The target is a DUF736 domain-containing protein from Pseudomonadota, and the sequence shown may be just one domain of it. The binder is an antibody Fv.

Target sequence: MAQIGQFTRTATGYSGQLRSFGLDEQLVIIPAEPSDAKNAPDYRVYLDSEDGPEVGPAWKDASEHAGEFLSLKLDGPIFPFPIRARLFQSGDDPSSWGLHWKRPRKREDQE

Starting Fv: VH: EVQLQQSGGELAKPGASVKMSCKSSGYNATLHSMHWAKQAAGAGLEWIGYIYPDDGTTAYNAAFKGKATLAADKSSSTAYMAAAALTSEDSAVYYCARLHIIYQTYWGQGTTLTVSS VL: DVLMTQAPLTLPVSLGDQASISCRSSQALQYSNGNTALEWYLQKPGQSPALLIYKASNRFSGVPDRFSGSGSGTDFTLKISRVEAEDLGVYYCFQSFYIVATFGGGTKLEIK

Predicted structure:
């Protein structure tokens, strides 16, 4: 996965920059309100600030090798295509978080 | 609804330690920062720090580094603030709060700590 | 850390007067889109702080419209158009825009 952004963990969520795919955008990642909906997001992602357009959901996730991270799905008019990315802590600095691009999977069912 | 319930008041001797709690309900407490503030009698509010229960990330006001320690237990939705080597200057009401940049901030009712002189 | 400076420290008023409280931050609290991460709280004696204004100018639910907030960047103002007895207490500005959040020193609104 390639790093496409850099974020800081803030008092109210995460804030940072997406710099890839012809984009240079400020994003904020804010915890979502509780919901009973199936697969409700843990976070919502906004352009610039919480007053900006919502550009996708995020979920808390984990893997054996990477530990805990956020999975993001970013989409909207400014994006050239839907972006799947993961947000990981950078090294041993708990406030520093790197956004990494997840290459799209090919369709498994190709009849 | 969001609710923050703090532990009862504490009376301590100088040099002792204290650990107070803040139990949350009505939201997913592991994903939100839990903030702590101190208010000594006749004084303003001082921000102590916050903790994110999900990964243990903390930030502290420099004035409280080495005095306060924040912790959280995800399974019980409870955040903790501990203070050691207590002096009379630590006597105060301590508040927990859930901040949310979009939605309202919720405050606990406060825990009064009295350190005898 | 961001220093939040309030003035005045004590504001004596008569009921029905207009009150104005200022807050100045040592660093800007403004997002690139112009929104501002500044809150105002009222703490009445023996109570927890209660949110009045968020994002510098938005009244929280249930807050009377005699309360108004304004300002951007580093300079902010809370106004009460006609002070009532229930408005008495200590007012704090608060920022959580930066990693280390900070309160202002407080302004005590009291009856003259």
């Amino acid at each position: 996965m390639a790093q496409i952004g850099q974020f800081t963990r803030t008092a109210t969520g995460y804030s940072g920059q997406l710099r890839s795919f012809g984009l240079d955008e400020q994003l904020v990642i804010i915890p979502a309100e509780p919901s009973d909906a199936k697969n409700a997001p843990d976070y919502r992602v906004y352009l610039d600030s919480e007053d900006g357009p919502e550009v996708g959901p995020a979920w808390k996730d984990a893997s054996e090798h990477a530990g805990e991270f956020l999975s993001l799905k970013l989409d909207g008019p400014i994006f050239p295509f839907p972006i799947r990315a993961r947000l990981f802590q950078s090294g041993d600095d708990p406030s520093s978080w790197g956004l990494h691009w997840k290459r799209p999977r090919k369709r498994e069912d190709q009849e | 609804e969001v609710q923050l319930q703090q532990s009862g008041g504490e009376l301590a001797k100088p040099g002792a330690s204290v650990k107070m709690s803040c139990k949350s309900s009505g939201y997913n407490a592991t994903l939100h920062s839990m903030h702590w503030a101190k208010q000594a009698a006749g004084a303003g509010l001082e921000w102590i720090g916050y903790i994110y229960p999900d990964d243990g990330t903390t930030a502290y006001n420099a004035a409280f580094k080495g005095k306060a320690t924040l912790a959280a237990d995800k399974s019980s939705s409870t955040a903790y603030m501990a203070a050691a080597a207590l002096t009379s200057e630590d006597s105060a009401v301590y508040y927990c709060a859930r901040l949310h940049i979009i939605y309202q901030t919720y405050w606990g009712q406060g825990t009064t700590l009295t350190v005898s002189s | 850390d961001v220093l939040m400076t309030q003035a005045p420290l004590t504001l004596p008023v008569s009921l029905g007067d207009q009150a104005s409280i200022s807050c100045r931050s040592s660093q800007a609290l403004q997002y690139s889109n112009g929104n501002t991460a500044l809150e105002w709280y009222l703490q009445k004696p023996g109570q927890s702080p209660a949110l009045l204004i968020y994002k510098a100018s938005n009244r929280f639910s249930g807050v009377p419209d005699r309360f108004s907030g304004s300002g951007s960047g580093t300079d902010f103002t809370l106004k009460i158009s006609r002070v009532e007895a229930e408005d008495l207490g200590v007012y704090y500005c608060f920022q959580s825009f930066y990693i280390v959040a900070t309160f202002g020193g407080g302004t005590k609104l009291e009856i003259k």

The target site combines strand residues R9, I30, P31, D42, Y43, K60, E68 and W97 with loop residues T10 to G13, A32, E33, S49 to D51, P94 and S95. Numbering runs sequentially along each chain, not by an antibody scheme. Every structure and binding outcome here is computed, not measured. Each trial is compared with the parent, the best design so far.

What does light-chain I99D, in CDR-L3, do to the starting design?

Result: A large predicted gain makes this the parent. The start has no reliable pose, whereas the variant docks with the aspartate grazing target T10 and A11. A polar side chain may suit this loop better than isoleucine, but such faint contact hardly explains the size of the change.

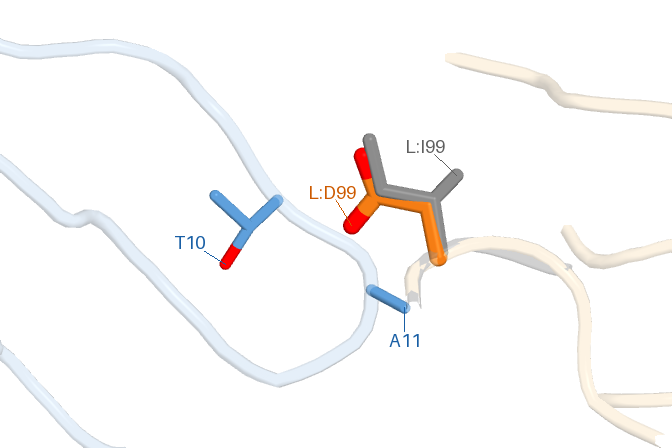
Light-chain I99D near target T10 and A11, with the old side chain gray, the new one orange and target residues blue. The close-ups each come from a single predicted structure, whose polar contacts are dashed; the text counts only contacts that most of the models share.

How does heavy-chain S33D/D54E, in CDR-H1 and CDR-H2, fare?

Result: Computed binding goes down sharply, and no dependable pose remains. In the parent, heavy-chain S33 hydrogen-bonds to the target A11 backbone, and D54 forms salt bridges with target R9 and K60. An added charge or a longer acid could upset that arrangement, but the effects cannot be separated.

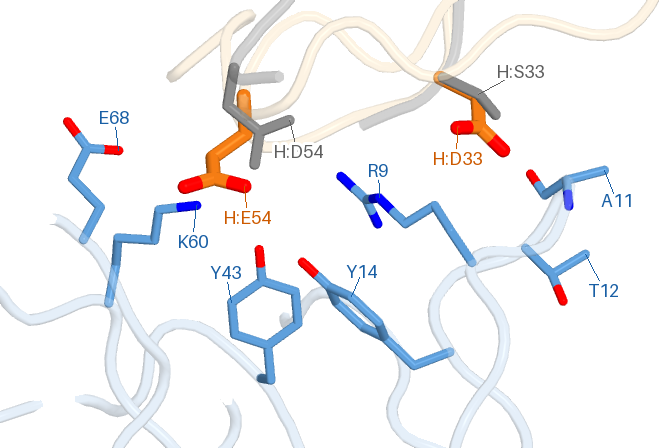
Heavy-chain S33D/D54E with target R9, A11, T12, K60 and their neighbors.

What about heavy-chain Y50H, in CDR-H2?

Result: The predicted loss is large. The tyrosine rests against target A11, while with histidine the complex has no convincing pose. The smaller, more polar ring probably covers the alanine less well.

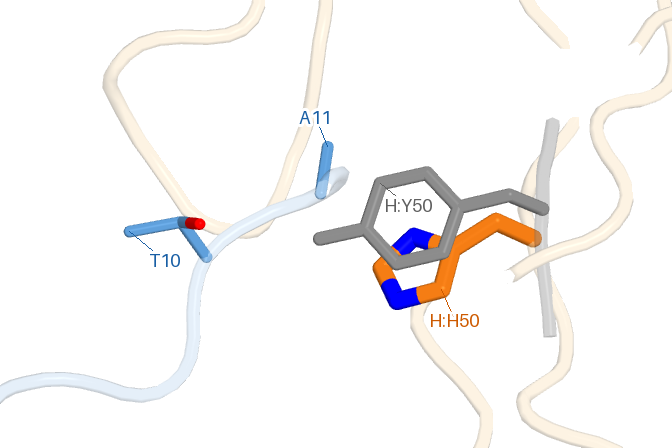
Heavy-chain Y50H beside target T10 and A11.

What follows from heavy-chain L31I/R98K/I102N, spanning CDR-H1 and CDR-H3?

Result: The set is expected to reduce affinity. Heavy-chain I31 keeps leucine's contacts with target D42 and Y43, adding P31 and a backbone hydrogen bond to R9. However, K98 loses arginine's salt bridge to target E33, and N102 lies against E33 instead of I30, Y46 and E50. Weaker CDR-H3 packing may outweigh the additions.

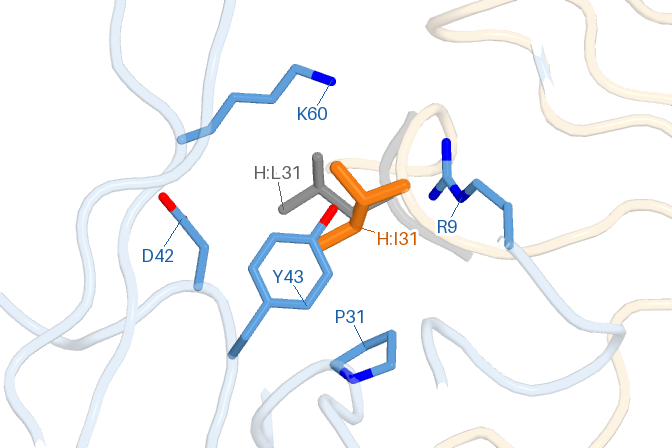
Heavy-chain L31I among target R9, P31, D42, Y43 and K60.

Does heavy-chain H32Y, in CDR-H1, make a difference?

Result: Computed binding is essentially unchanged, so the parent stays. Either ring sits against target P31. Heavy-chain T30 and L31 gain contacts while Y27, Y52 and R98 lose some, apparently an even trade.

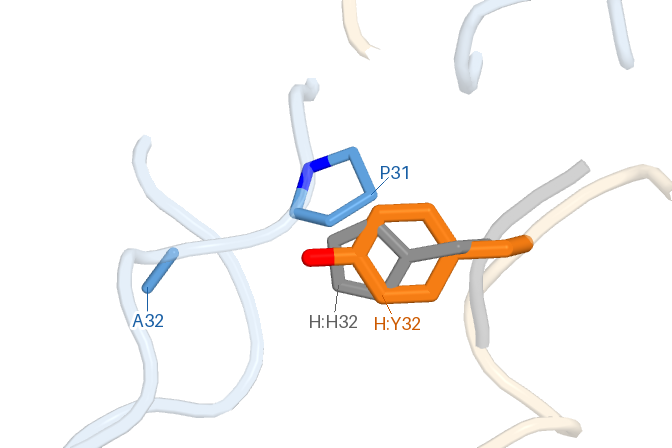
Heavy-chain H32Y next to target P31 and A32.

What happens with heavy-chain I101P, in CDR-H3?

Result: This is a predicted gain and is carried forward. Proline touches the same target residues as isoleucine, T12, I30 and E50, while heavy-chain I102 slips off I30. The contacts do not explain the benefit; proline may stiffen the loop in a useful shape.

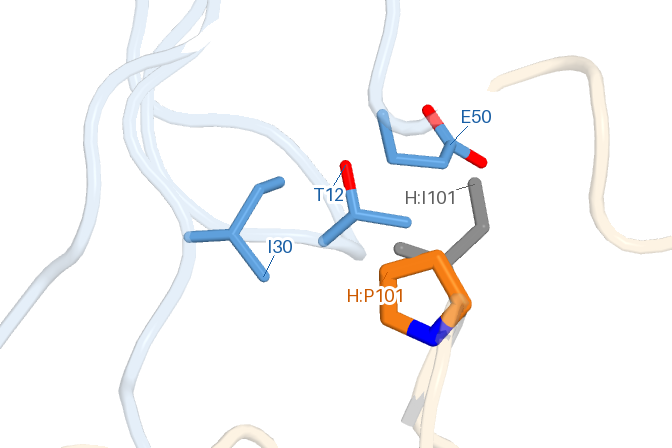
Heavy-chain I101P with target T12, I30 and E50.

How does heavy-chain T57N, in CDR-H2, compare?

Result: Predicted affinity holds level, and the substitution is not kept. Asparagine retains threonine's contact with target R9 and adds a hydrogen bond to the P94 backbone. The loss of the salt bridge from heavy-chain R98 to target E33 may offset this.

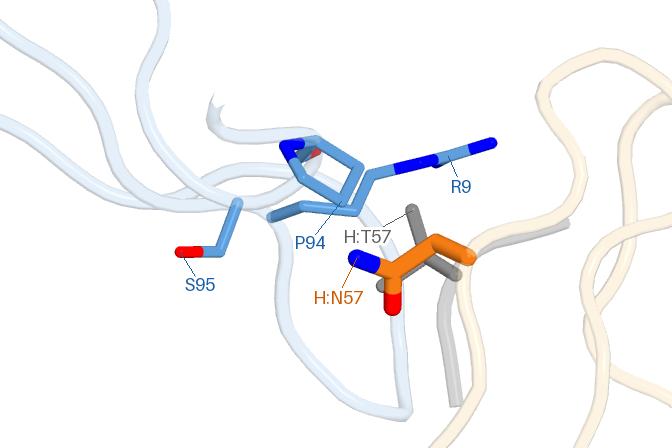
Heavy-chain T57N near target R9, P94 and S95.

What does heavy-chain H32Y/D55S do?

Result: Computed binding goes up, and both substitutions enter the parent. Heavy-chain Y32 stays against target P31, while S55 gives up aspartate's salt bridge to R9 and only brushes R9 and P94. Heavy-chain L31 gains contact with target P31, and T30 a backbone hydrogen bond to K60. H32Y alone was neutral in an earlier parent, which points toward D55S without isolating it. Perhaps a second acid beside heavy-chain D54 is more burden than help.

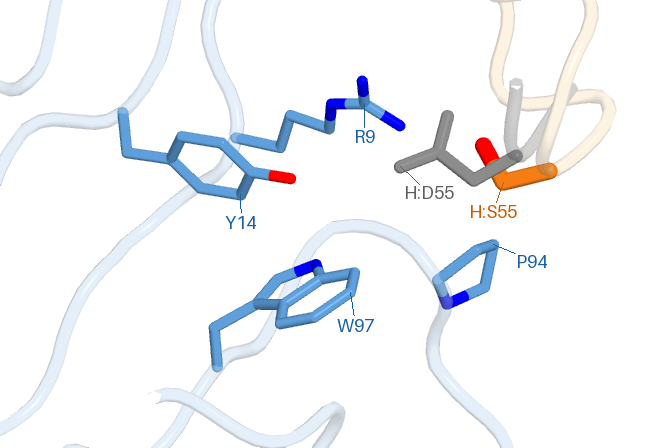
Heavy-chain D55S with target R9, Y14, P94 and W97.

What is the effect of heavy-chain H100G, in CDR-H3?

Result: It brings a predicted loss. Histidine hydrogen-bonds to the target P31 backbone, whereas glycine makes no lasting contact. Neighboring heavy-chain P101 also lets go of target T12, I30 and E50, suggesting that glycine loosens the loop.

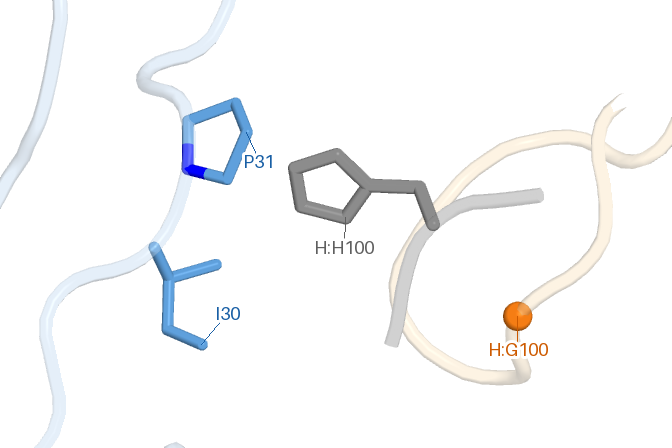
Heavy-chain H100G beside target I30 and P31.

How does light-chain N35S/A37D/S96L, in CDR-L1 and CDR-L3, perform?

Result: The trio is expected to enhance affinity and joins the parent. Light-chain S35 preserves asparagine's hydrogen bond to target D51, and L96 meets target A11 and T12, where serine had no stable contact. Light-chain D37, replacing an unengaged alanine, comes near target E50, normally an unfavorable pairing. Heavy-chain H100 and I102 also pick up contact with target I30. Better packing is a plausible cause, though this trial cannot divide the credit.

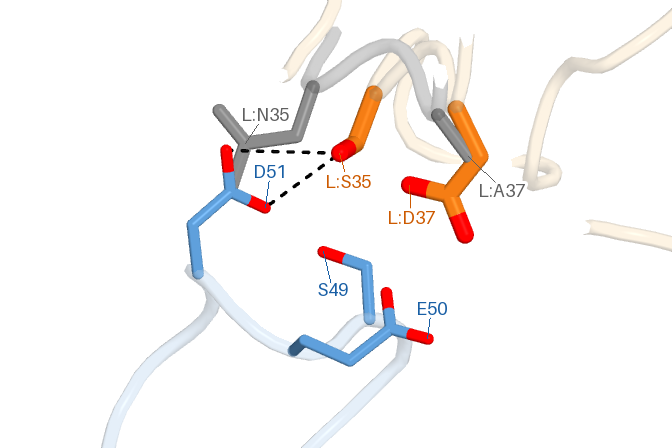
Light-chain N35S/A37D near target S49, E50 and D51.

What comes of heavy-chain L31S/Y52W with light-chain Y31K?

Result: Computed binding goes down. Heavy-chain S31 only skims target P31, D42, Y43 and K60, which leucine covers. Heavy-chain W52 touches more of the target than tyrosine, but keeps only the hydrogen bond to the T10 backbone, losing those to A11 and G13. Light-chain K31 trades tyrosine's broad contact, including target Q26, V28 and D48, for a salt bridge to E50, while still touching S49. Any of these could contribute.

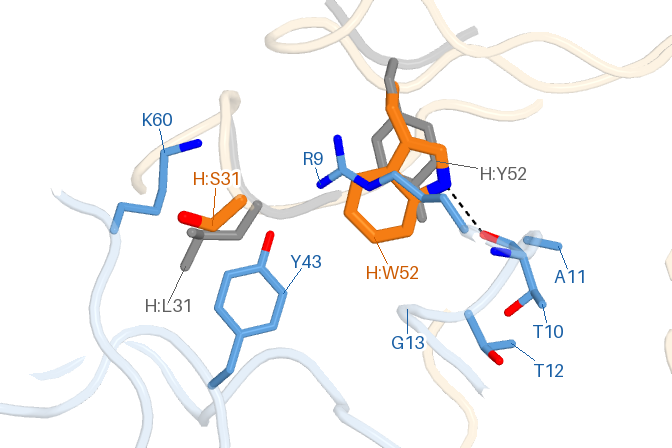
Heavy-chain L31S/Y52W with target R9 to G13, Y43 and K60.

What if light-chain D37A restores the original alanine?

Result: The reversal is a predicted loss, so aspartate stays. Alanine removes the like-charge pairing with target E50 and makes no contact of its own. Meanwhile, heavy-chain H100 and P101 leave target I30, and H100 loses its hydrogen bond to P31. The aspartate may therefore help indirectly, by positioning CDR-H3.

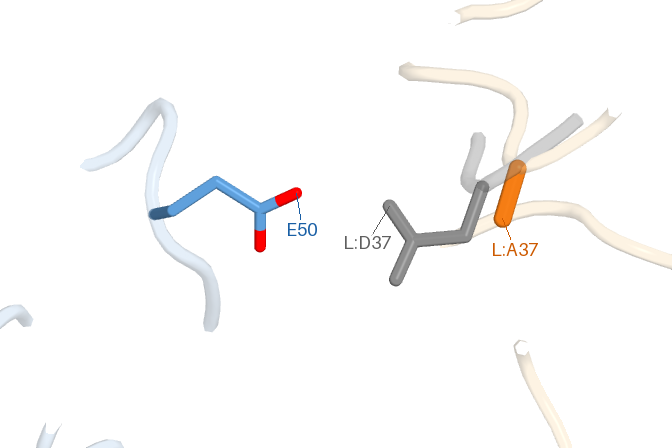
Light-chain D37A near target E50.

How does heavy-chain S33P/Y50F turn out?

Result: These substitutions are expected to reduce affinity. Heavy-chain P33 touches target A11 but cannot donate serine's hydrogen bond. Heavy-chain F50 keeps tyrosine's contact with A11 and adds T10, yet Y52 loses its bond to the A11 backbone. Poorer hydrogen bonding to this loop may matter, though neither substitution is tested alone.

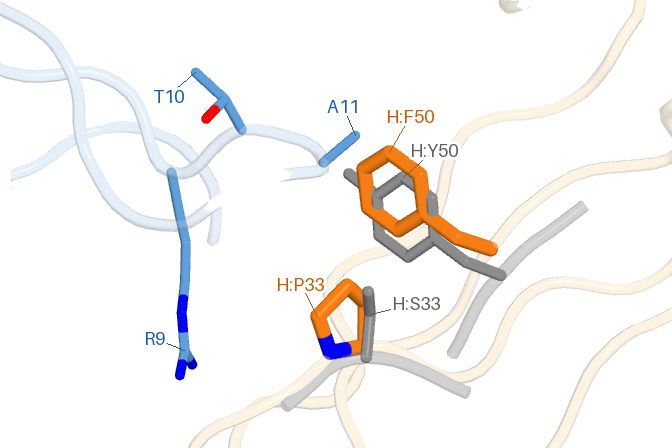
Heavy-chain S33P/Y50F with target R9, T10 and A11.

What do heavy-chain S33Y and light-chain N33T do together?

Result: Computed binding goes down steeply, and the pose changes. Heavy-chain position 33 leaves target A11, and its tyrosine instead meets D75 and F79 to P82. Light-chain T33 loses asparagine's contacts with target D48 and S49 and merely grazes Q26. The tyrosine may be too bulky for the original fit.

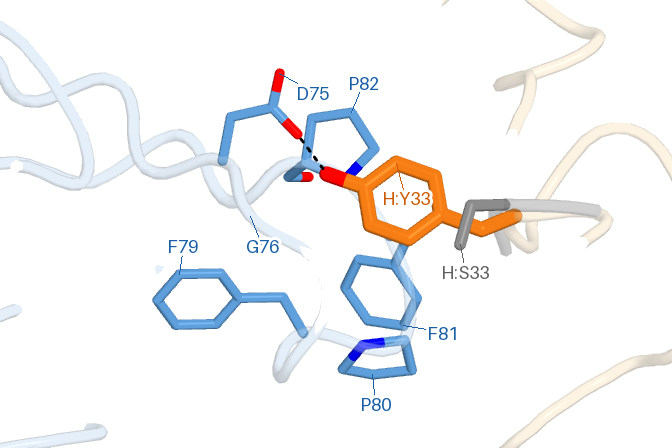
Heavy-chain S33Y with target D75, G76 and F79 to P82.

What about heavy-chain P53A/I102R, in CDR-H2 and CDR-H3?

Result: The pair gives a predicted gain and becomes the parent. Heavy-chain position 53 has no persistent target contact before or after. R102 gives up isoleucine's packing on target I30 and E50, lying loosely near E33 and E50. Heavy-chain Y50 and T57 gain hydrogen bonds to the target A11 and P94 backbones, respectively, while light-chain Y31 loses contacts. A resettled CDR-H2, or positive charge near the acids, could be responsible.

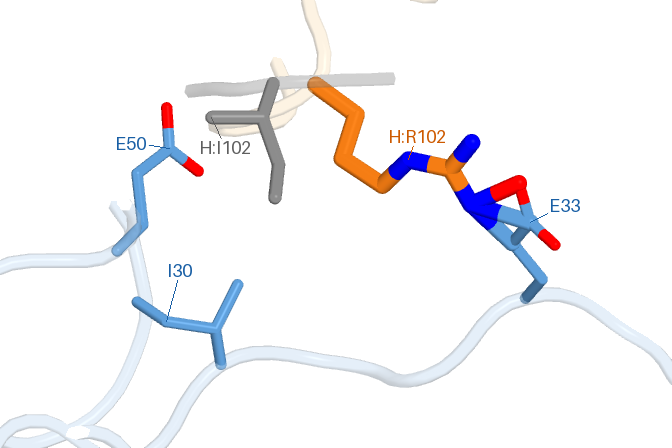
Heavy-chain I102R near target I30, E33 and E50.

How does heavy-chain A29F/Q104K, in CDR-H1 and CDR-H3, fare?

Result: A large predicted loss follows. Neither position engages the target before or after, and heavy-chain R102 actually gains contact with target I30 and E50. The contacts leave this result unexplained.

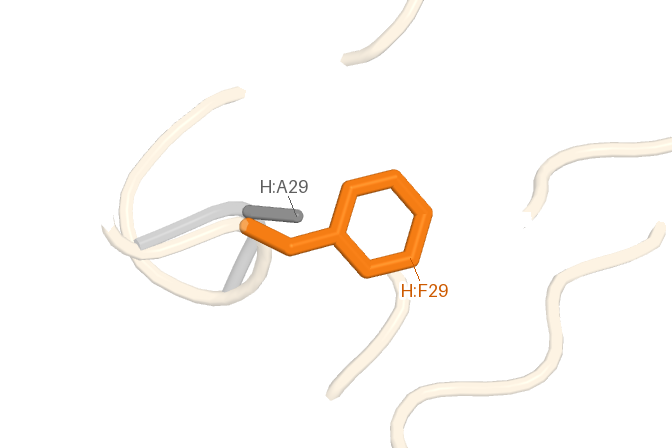
Heavy-chain A29F, with no target residue close enough to draw.

And heavy-chain A29F by itself?

Result: Computed binding goes down, though less than with the pair, implying that Q104K adds to the penalty. Phenylalanine, like alanine, stays clear of the target, so its bulk may act on the antibody's own loop.

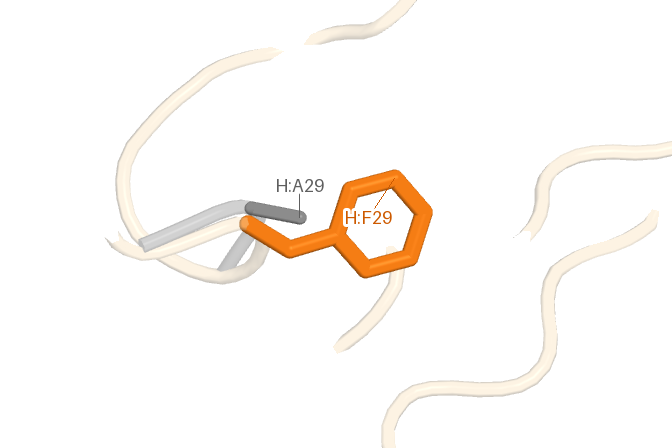
Heavy-chain A29F, with no target residue within drawing range.

What does heavy-chain S33A do?

Result: No appreciable change is predicted, and serine is retained. Alanine loses the hydrogen bond to target A11 and makes only glancing contact, while CDR-H3 gains contacts with target I30, P31 and E50. The bond thus appears dispensable, and a small, uncharged, non-proline residue may be what matters.

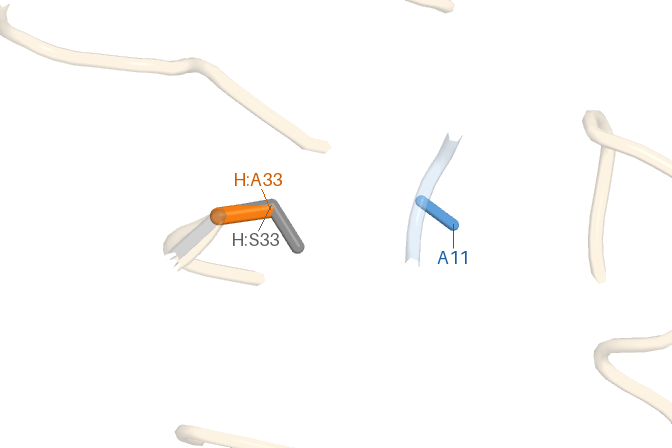
Heavy-chain S33A beside target A11.

The best design overall carries heavy-chain H32Y/P53A/D55S/I101P/I102R and light-chain N35S/A37D/S96L/I99D. It has a confidently modelled interface and a large predicted gain over the start.

Final Fv: VH: EVQLQQSGGELAKPGASVKMSCKSSGYNATLYSMHWAKQAAGAGLEWIGYIYADSGTTAYNAAFKGKATLAADKSSSTAYMAAAALTSEDSAVYYCARLHPRYQTYWGQGTTLTVSS VL: DVLMTQAPLTLPVSLGDQASISCRSSQALQYSNGSTDLEWYLQKPGQSPALLIYKASNRFSGVPDRFSGSGSGTDFTLKISRVEAEDLGVYYCFQLFYDVATFGGGTKLEIK

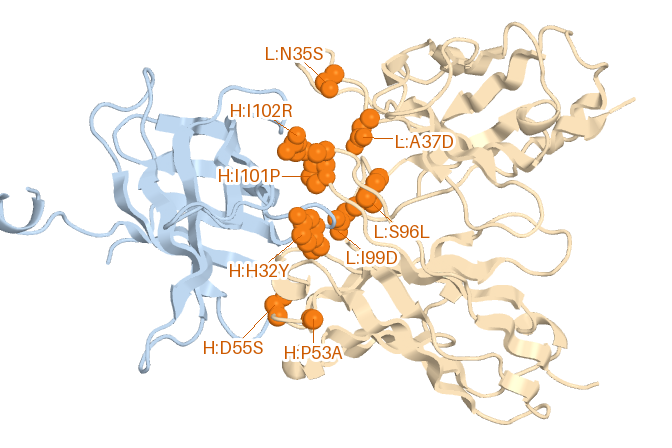
The whole final complex, with the target pale blue, the binder pale orange and side chains that differ from the start as orange spheres.

What does this target want from a binder?

The predictions favor a close fit around the target's T10 to G13 loop. Heavy-chain Y50 and Y52 supply aromatic packing and hydrogen bonds to its backbone, with a small serine or alanine at heavy-chain 33. Light-chain L96 and D99 add nonpolar and polar contact there.

Around target P31, the models favor heavy-chain leucine at 31, a ring at 32 and histidine at 100, followed by proline at 101 against target T12 and E50. Charges are largely complementary: heavy-chain D54 pairs with target R9 and K60, heavy-chain K74 with E68, and light-chain K55 with E50 and D51. Yet light-chain D37 is preferred to alanine despite approaching an acid, and heavy-chain 55 does well as serine, so charge pairing alone is a poor guide.

The predictions argue against histidine at heavy-chain 50, glycine at 100 and phenylalanine at 29. Less certainly, because they appear only in combinations, they also disfavor aspartate, proline or tyrosine at heavy-chain 33 and lysine at 104.